User: The target is the CUB domain of the Drosophila melanogaster cubilin homolog.

Target sequence: CGGRLNFETHGTLASPGSPGNYPKNRDCRWQLVAPTTKRIKLTFFSLQLEQHANCNFDYVLIKDSISGRELAKYCTTGAPAPLLLPTHLAEIHFHSDAEGSDTGFQLHYSVE

Starting nanobody, numbered sequentially along the chain: QVQLQESGGGLVQPGSSLRLSCAASGFNINNYVLAWVRQAPGKGPEWVSSIFPKIGITWYATSVKGRFSISRDNPSKTLYLQMNSLRPEDSAVYYCAREKINSSRDPYDYRGQGTQVTVSS

Here is the predicted structure of the unmutated complex.
Amino acid sequence: CGGRLNFETHGTLASPGSPGNYPKNRDCRWQLVAPTTKRIKLTFFSLQLEQHANCNFDYVLIKDSISGRELAKYCTTGAPAPLLLPTHLAEIHFHSDAEGSDTGFQLHYSVE
Amino acid sequence: QVQLQESGGGLVQPGSSLRLSCAASGFNINNYVLAWVRQAPGKGPEWVSSIFPKIGITWYATSVKGRFSISRDNPSKTLYLQMNSLRPEDSAVYYCAREKINSSRDPYDYRGQGTQVTVSS
């Protein structure tokens, strides 16, 4: 799982096993590469992760690949509000640990 | 077997409206993002709009935002594209398509035969 996703307008990204449960002990890293004049917008339409305080178990982490800065980290159930990133180059990191599973995440990525 | 069938295209004047339909069969539309994609002669495919039918959330290309509206009717498994304030540059074959997950080069695994929209005075 993971890889480089060069896109012009849009795409769909989901945890492995979607729409079913995600496998344990996974680290999937996707590099989203939009045109350099555009900003990436992320819209979750599903988020179901095993919850834990401080997001140490299962999570989805959004990073600005240019600066290395963490832009968001999600580890709860419920689709968050859409997120317009400040960048055209971002990493989406899905992590699952050895325990528990749920249906994971589904999101649509697009340009603005 | 997955089938997508578009209808509703035609020849219209600039400024007119037109509504396209897409009948889906052979799969649960609530498990997929569905899209309208258009292709003008001599050009590559251009994404127009997407919808996740389960919850009705929608996305639009900047070129059509505010003029086009995507919707669906879940009981009839039908996807719609309402096109308002049509311009000559909207002329294309319009396809209904199903989005693949985690794919960058070919974002669709199925599409219909397309319906022609021509905007000309």

Advisor: Every structure here, like every gain, loss or tie, is a computational estimate rather than a measurement.

User: Verdict on S50R, K100E and I101M in the nanobody?

Advisor: Predicted to be detrimental. The replacements add a positive charge to CDR2, and reverse a charge and remove a branched side chain in CDR3. Neither the starting nanobody nor this mutant docks convincingly, so contacts cannot explain the decline.

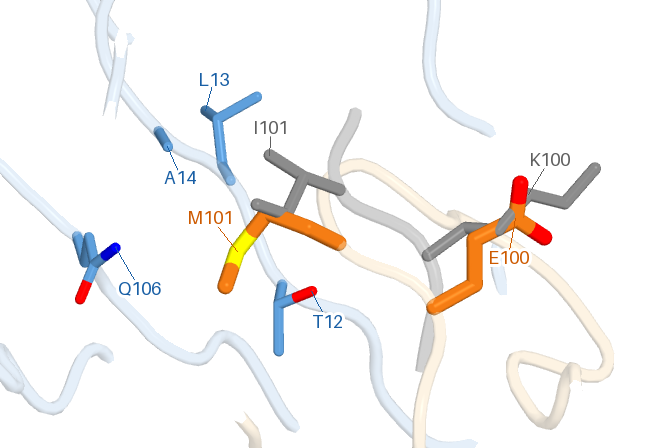
Binder replacements I101M and K100E near target T12, L13, A14 and Q106, with old side chains gray, new ones orange and target residues blue. Throughout, dashed lines are the polar contacts of just the one model drawn; some don't hold up in repeat predictions, and the text doesn't count them.

User: Determine whether binding rises after S50T and I57T.

Advisor: No, predicted binding falls. In CDR2, position 50 gains a methyl group and position 57 becomes smaller and more polar. The nanobody's placement remains uncertain, as does the cause.

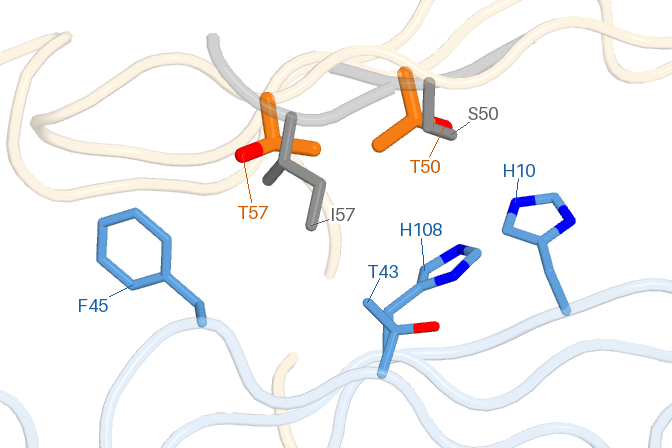
S50T and I57T near target H10, T43, F45 and H108.

User: Is T58P with I101G and N102V an upgrade?

Advisor: No, a predicted downgrade. Proline restricts the CDR2 backbone, while CDR3 gains a flexible glycine and loses a polar amide. There is still no reliable interface to interpret.

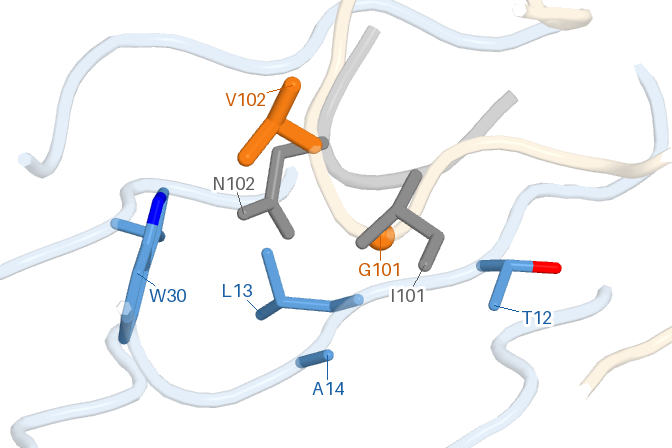
N102V and I101G near target T12, L13, A14 and W30.

User: Verdict on N102R?

Advisor: Detrimental in the prediction. A long, positive side chain replaces a short, neutral one in CDR3 without settling the pose. The starting nanobody remains the parent sequence.

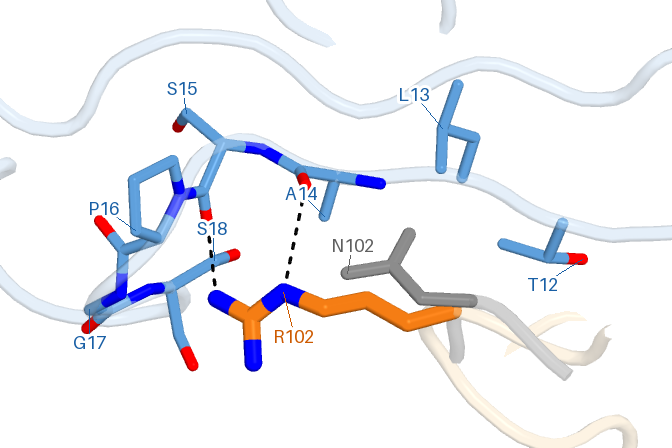
N102R beside the target stretch from T12 to S18.

User: Determine whether binding rises after R105G.

Advisor: Yes, modelled binding rises, and this mutant becomes the parent sequence. A credible pose emerges, with a hydrogen bond between the backbones of CDR3's G105 and target N6. Removing the side chain probably gives the loop the room or flexibility to approach that strand.

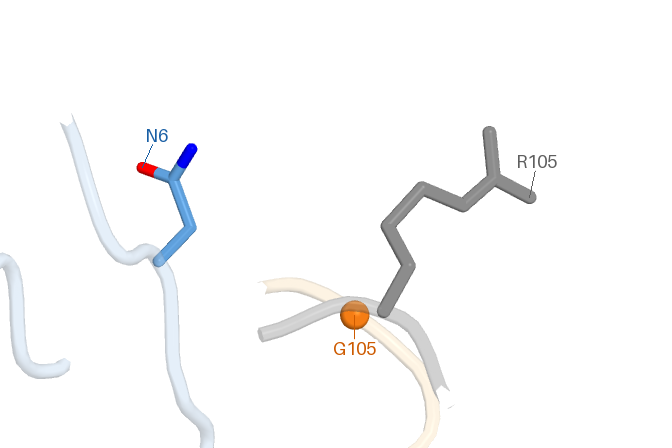
R105G beside target N6.

User: Is N31M with V33A and F52N an upgrade?

Advisor: No, a computed downgrade. In the parent sequence, CDR1's N31 grazes target P19, while V33 in CDR1 and F52 in CDR2 rest against target F45. The mutant has no dependable pose. Shrinking both partners of that aromatic ring may be costly, though the replacements are not separated here.

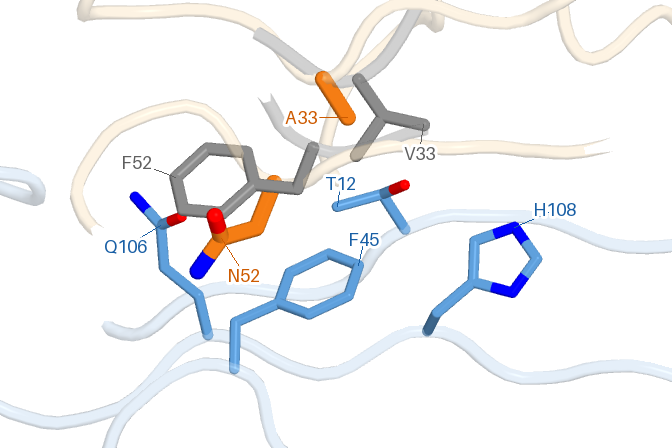
V33A and F52N near target T12, F45, Q106 and H108.

User: Verdict on F52N with G105V?

Advisor: Expected to be detrimental. Binder N52 still meets target F45, but V105 loses glycine's backbone bond to target N6 and finds no stable partner. Binder W59 also loses its hydrogen bond to target T43. Branched valine may suit the loop poorly, although either replacement could contribute.

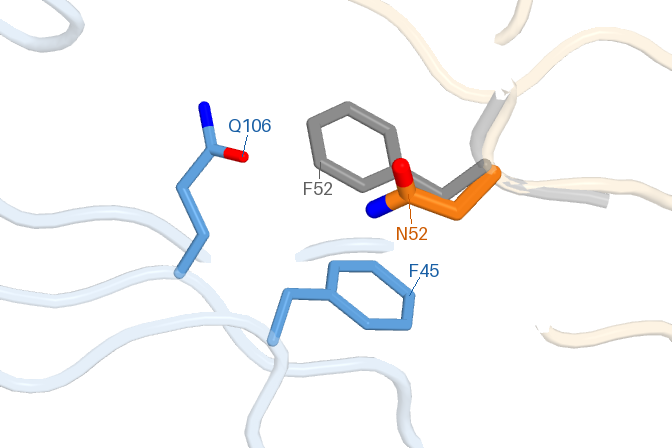
F52N near target F45 and Q106.

User: Determine whether binding rises after V33I, S103I and G105A.

Advisor: No, predicted binding falls sharply. In the parent sequence, V33 contacts target F45, S103 skims target L5 and Y109, and G105 bonds to target N6. All three binder residues grow and the pose becomes unreliable, suggesting crowding.

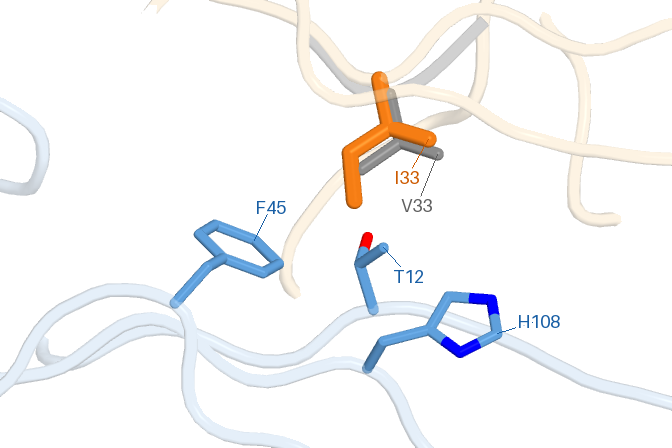
V33I near target T12, F45 and H108.

User: Is V33A alone an upgrade?

Advisor: No, a modelled downgrade. Valine's contact with target F45 disappears, as does the hydrogen bond from binder W59 to target T43. Alanine seems too short to reach the ring.

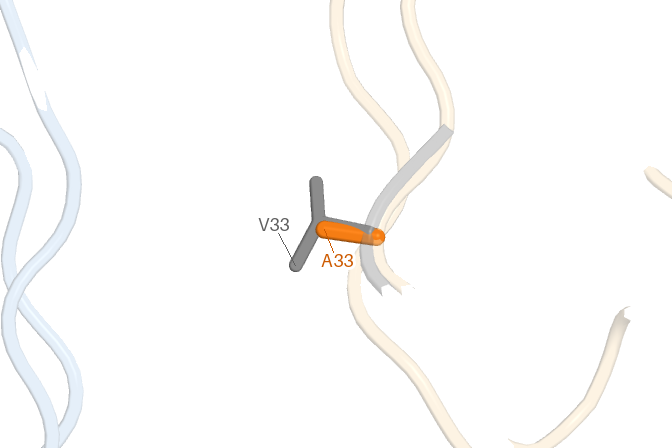
V33A, with the old binder overlaid on the new pose and no target residue near enough to draw.

User: Verdict on N102F?

Advisor: Predicted to be roughly neutral, so the parent sequence stays. Phenylalanine keeps the backbone bond to target T12 and the packing against L13, and adds target L5 and W30. However, asparagine's hydrogen bond to the target A14 backbone goes, along with bonds from binder S104 and G105 to target N6. The added hydrophobic contact may just offset those losses.

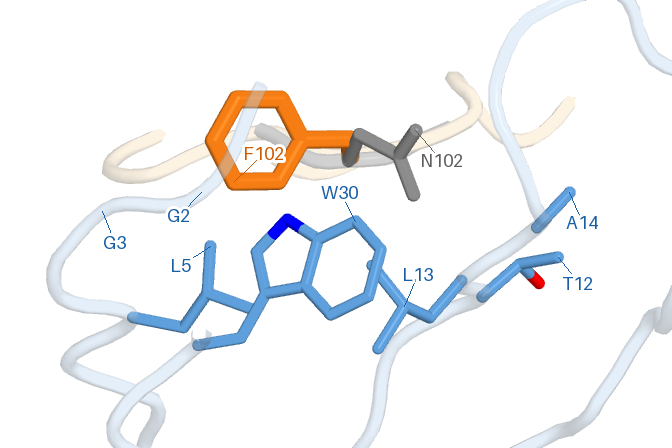
N102F among target L5, T12, L13, A14 and W30.

User: Determine whether binding rises after N31M, F52N and P107D.

Advisor: Yes, computed binding rises, and all three enter the parent sequence. Binder M31 settles against target P19, which asparagine only brushes, and N52 retains contact with target F45. In CDR3, D107 gives up proline's faint contact with target H10. Elsewhere, the binder S103 backbone gains a bond to target Y109, while binder W59 leaves target T43. Methionine plausibly suits the nonpolar proline ring, but no single replacement can take the credit.

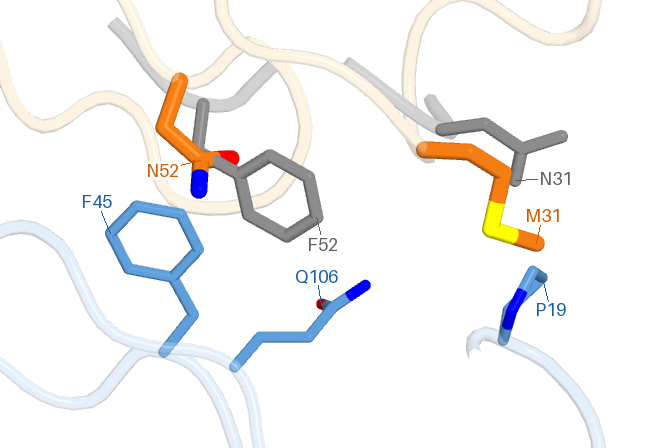
F52N and N31M near target P19, F45 and Q106.

User: Is M31W with N52A an upgrade?

Advisor: Yes, a predicted upgrade, and both carry forward. Binder W31 and A52 maintain the contacts with target P19 and F45, respectively. Binder P53 now also meets F45, and binder E99 forms a hydrogen bond to target T12. A broad ring in CDR1 and a smaller residue in CDR2 may together fit this patch more closely.

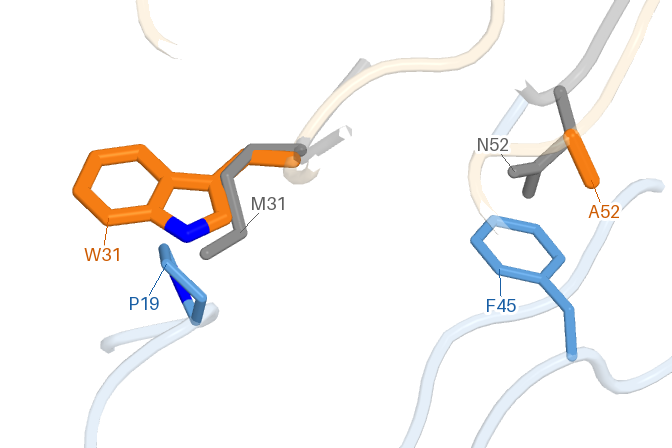
M31W and N52A beside target P19 and F45.

User: Verdict on W31L, N102K and D106S?

Advisor: Strongly detrimental, by prediction, and the pose shifts. Binder L31 loses target P19. K102 bonds backbone to backbone with target A14 but lacks asparagine's contacts with target T12 and L13. S106 bonds to target T12, whereas aspartate engages target E8, T9 and H10. CDR3 appears to slip along the target strand.

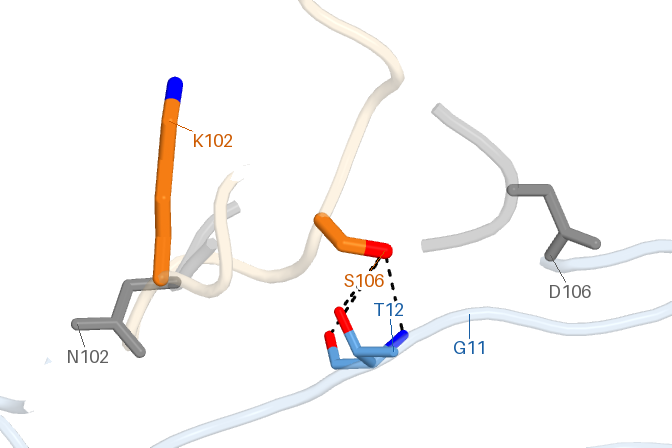
D106S and N102K near target G11 and T12, with the old binder overlaid on the new pose.

User: Determine whether binding rises after N102R and S104N.

Advisor: No, expected binding falls steeply, and no trustworthy pose remains. In the parent sequence, N102 bonds to the backbone of target T12 and A14, while S104 only brushes the area around target L5. Arginine may fit poorly along that strand, consistent with N102R alone, though S104N could add to the loss.

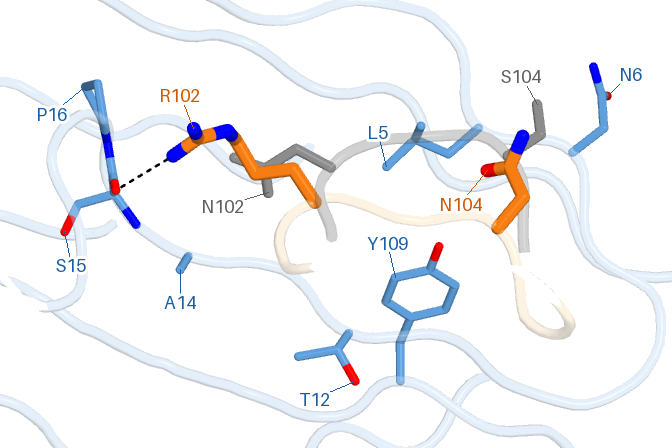
N102R and S104N near target L5, N6, T12, A14 and Y109.

User: Is D106H an upgrade?

Advisor: Yes, a computed upgrade, and it joins the parent sequence. Of aspartate's contacts with target E8, T9 and H10, histidine keeps only a hydrogen bond to T9. Elsewhere, binder W31 reaches target F45 as binder V33 leaves it, binder S50 bonds to target H10, and binder A52 meets target H108. The benefit may come from this rearrangement, or from removing a negative charge beside target E8.

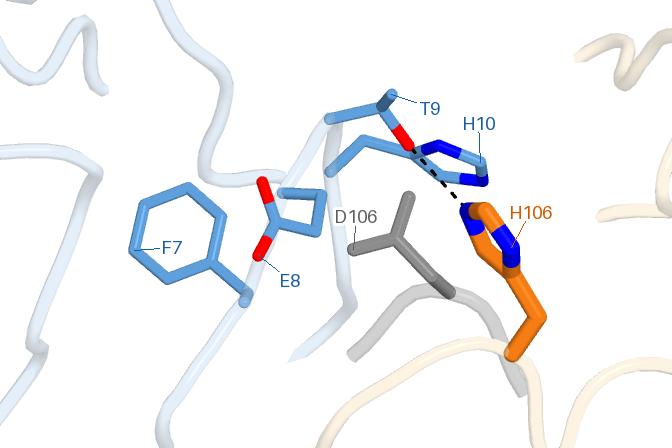
D106H beside target F7, E8, T9 and H10.

User: Verdict on G105K?

Advisor: Predicted to be severely detrimental. In the current parent sequence, G105 only grazes target H10. Lysine forms a salt bridge with target E8, but binder A52, N102 and H106 lose their respective contacts with target H108, W30 and T9. Accommodating a side chain here apparently costs more than the charge pair repays.

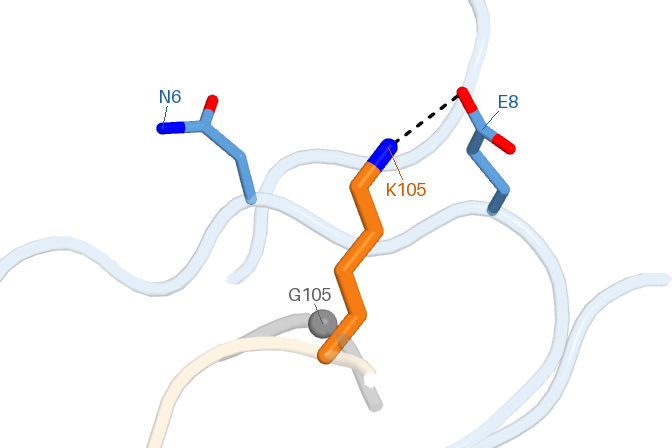
G105K near target N6 and E8.

User: Determine whether binding rises after W31M.

Advisor: No, modelled binding falls. Methionine preserves the packing against target F45 and the backbone bond to target Q106, but loses tryptophan's contact with target P19 and hydrogen bond to target S18. The indole's breadth and NH donor likely both matter, so W31 stays.

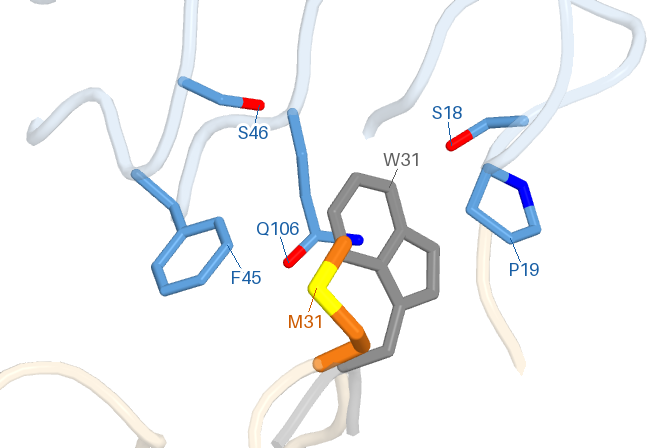
W31M among target S18, P19, F45, S46 and Q106.

User: Which design is best overall?

Advisor: The parent sequence carrying N31W, F52A, R105G, D106H and P107D. It is predicted to bind far better than the starting nanobody, with a confidently modelled interface.

Final sequence: QVQLQESGGGLVQPGSSLRLSCAASGFNINWYVLAWVRQAPGKGPEWVSSIAPKIGITWYATSVKGRFSISRDNPSKTLYLQMNSLRPEDSAVYYCAREKINSSGHDYDYRGQGTQVTVSS

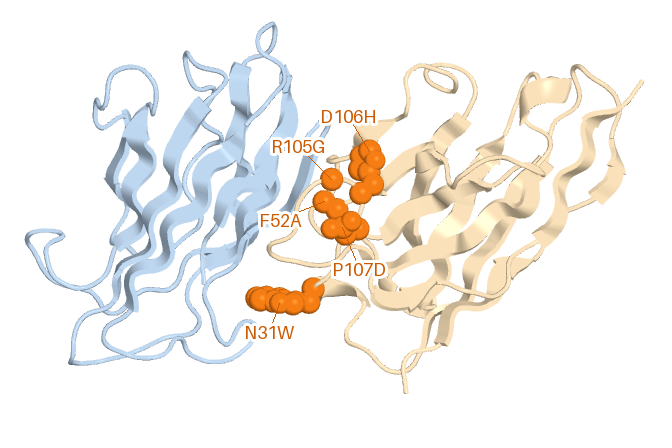
The whole final complex, with the target pale blue, the binder pale orange and side chains that differ from the start as orange spheres.

User: What does this target want from a binder?

Advisor: The predictions favor a CDR3 that lies close along the target's strands. Binder N102 bonds to the backbone of target T12 and A14 while contacting L13 and W30. Around it, binder I101 covers target T12 and A14, and binder S103 and H106 bond to target Y109 and T9, respectively. Glycine is preferred at binder position 105, probably for its compactness or flexibility, and histidine over aspartate at 106.

At target S18, P19 and F45, the predictions favor a broad aromatic with a hydrogen-bond donor, binder W31, with binder P53 also resting on F45. A small A52 fits against target H108 alongside binder W59. Target H10 takes aromatic packing from binder W47 and W59 and hydrogen bonds from binder S50 and E99.

On the binder, the predictions discourage long, positive side chains at 102, shrinking V33 to alanine, and adding a side chain at 105, even one that makes a salt bridge.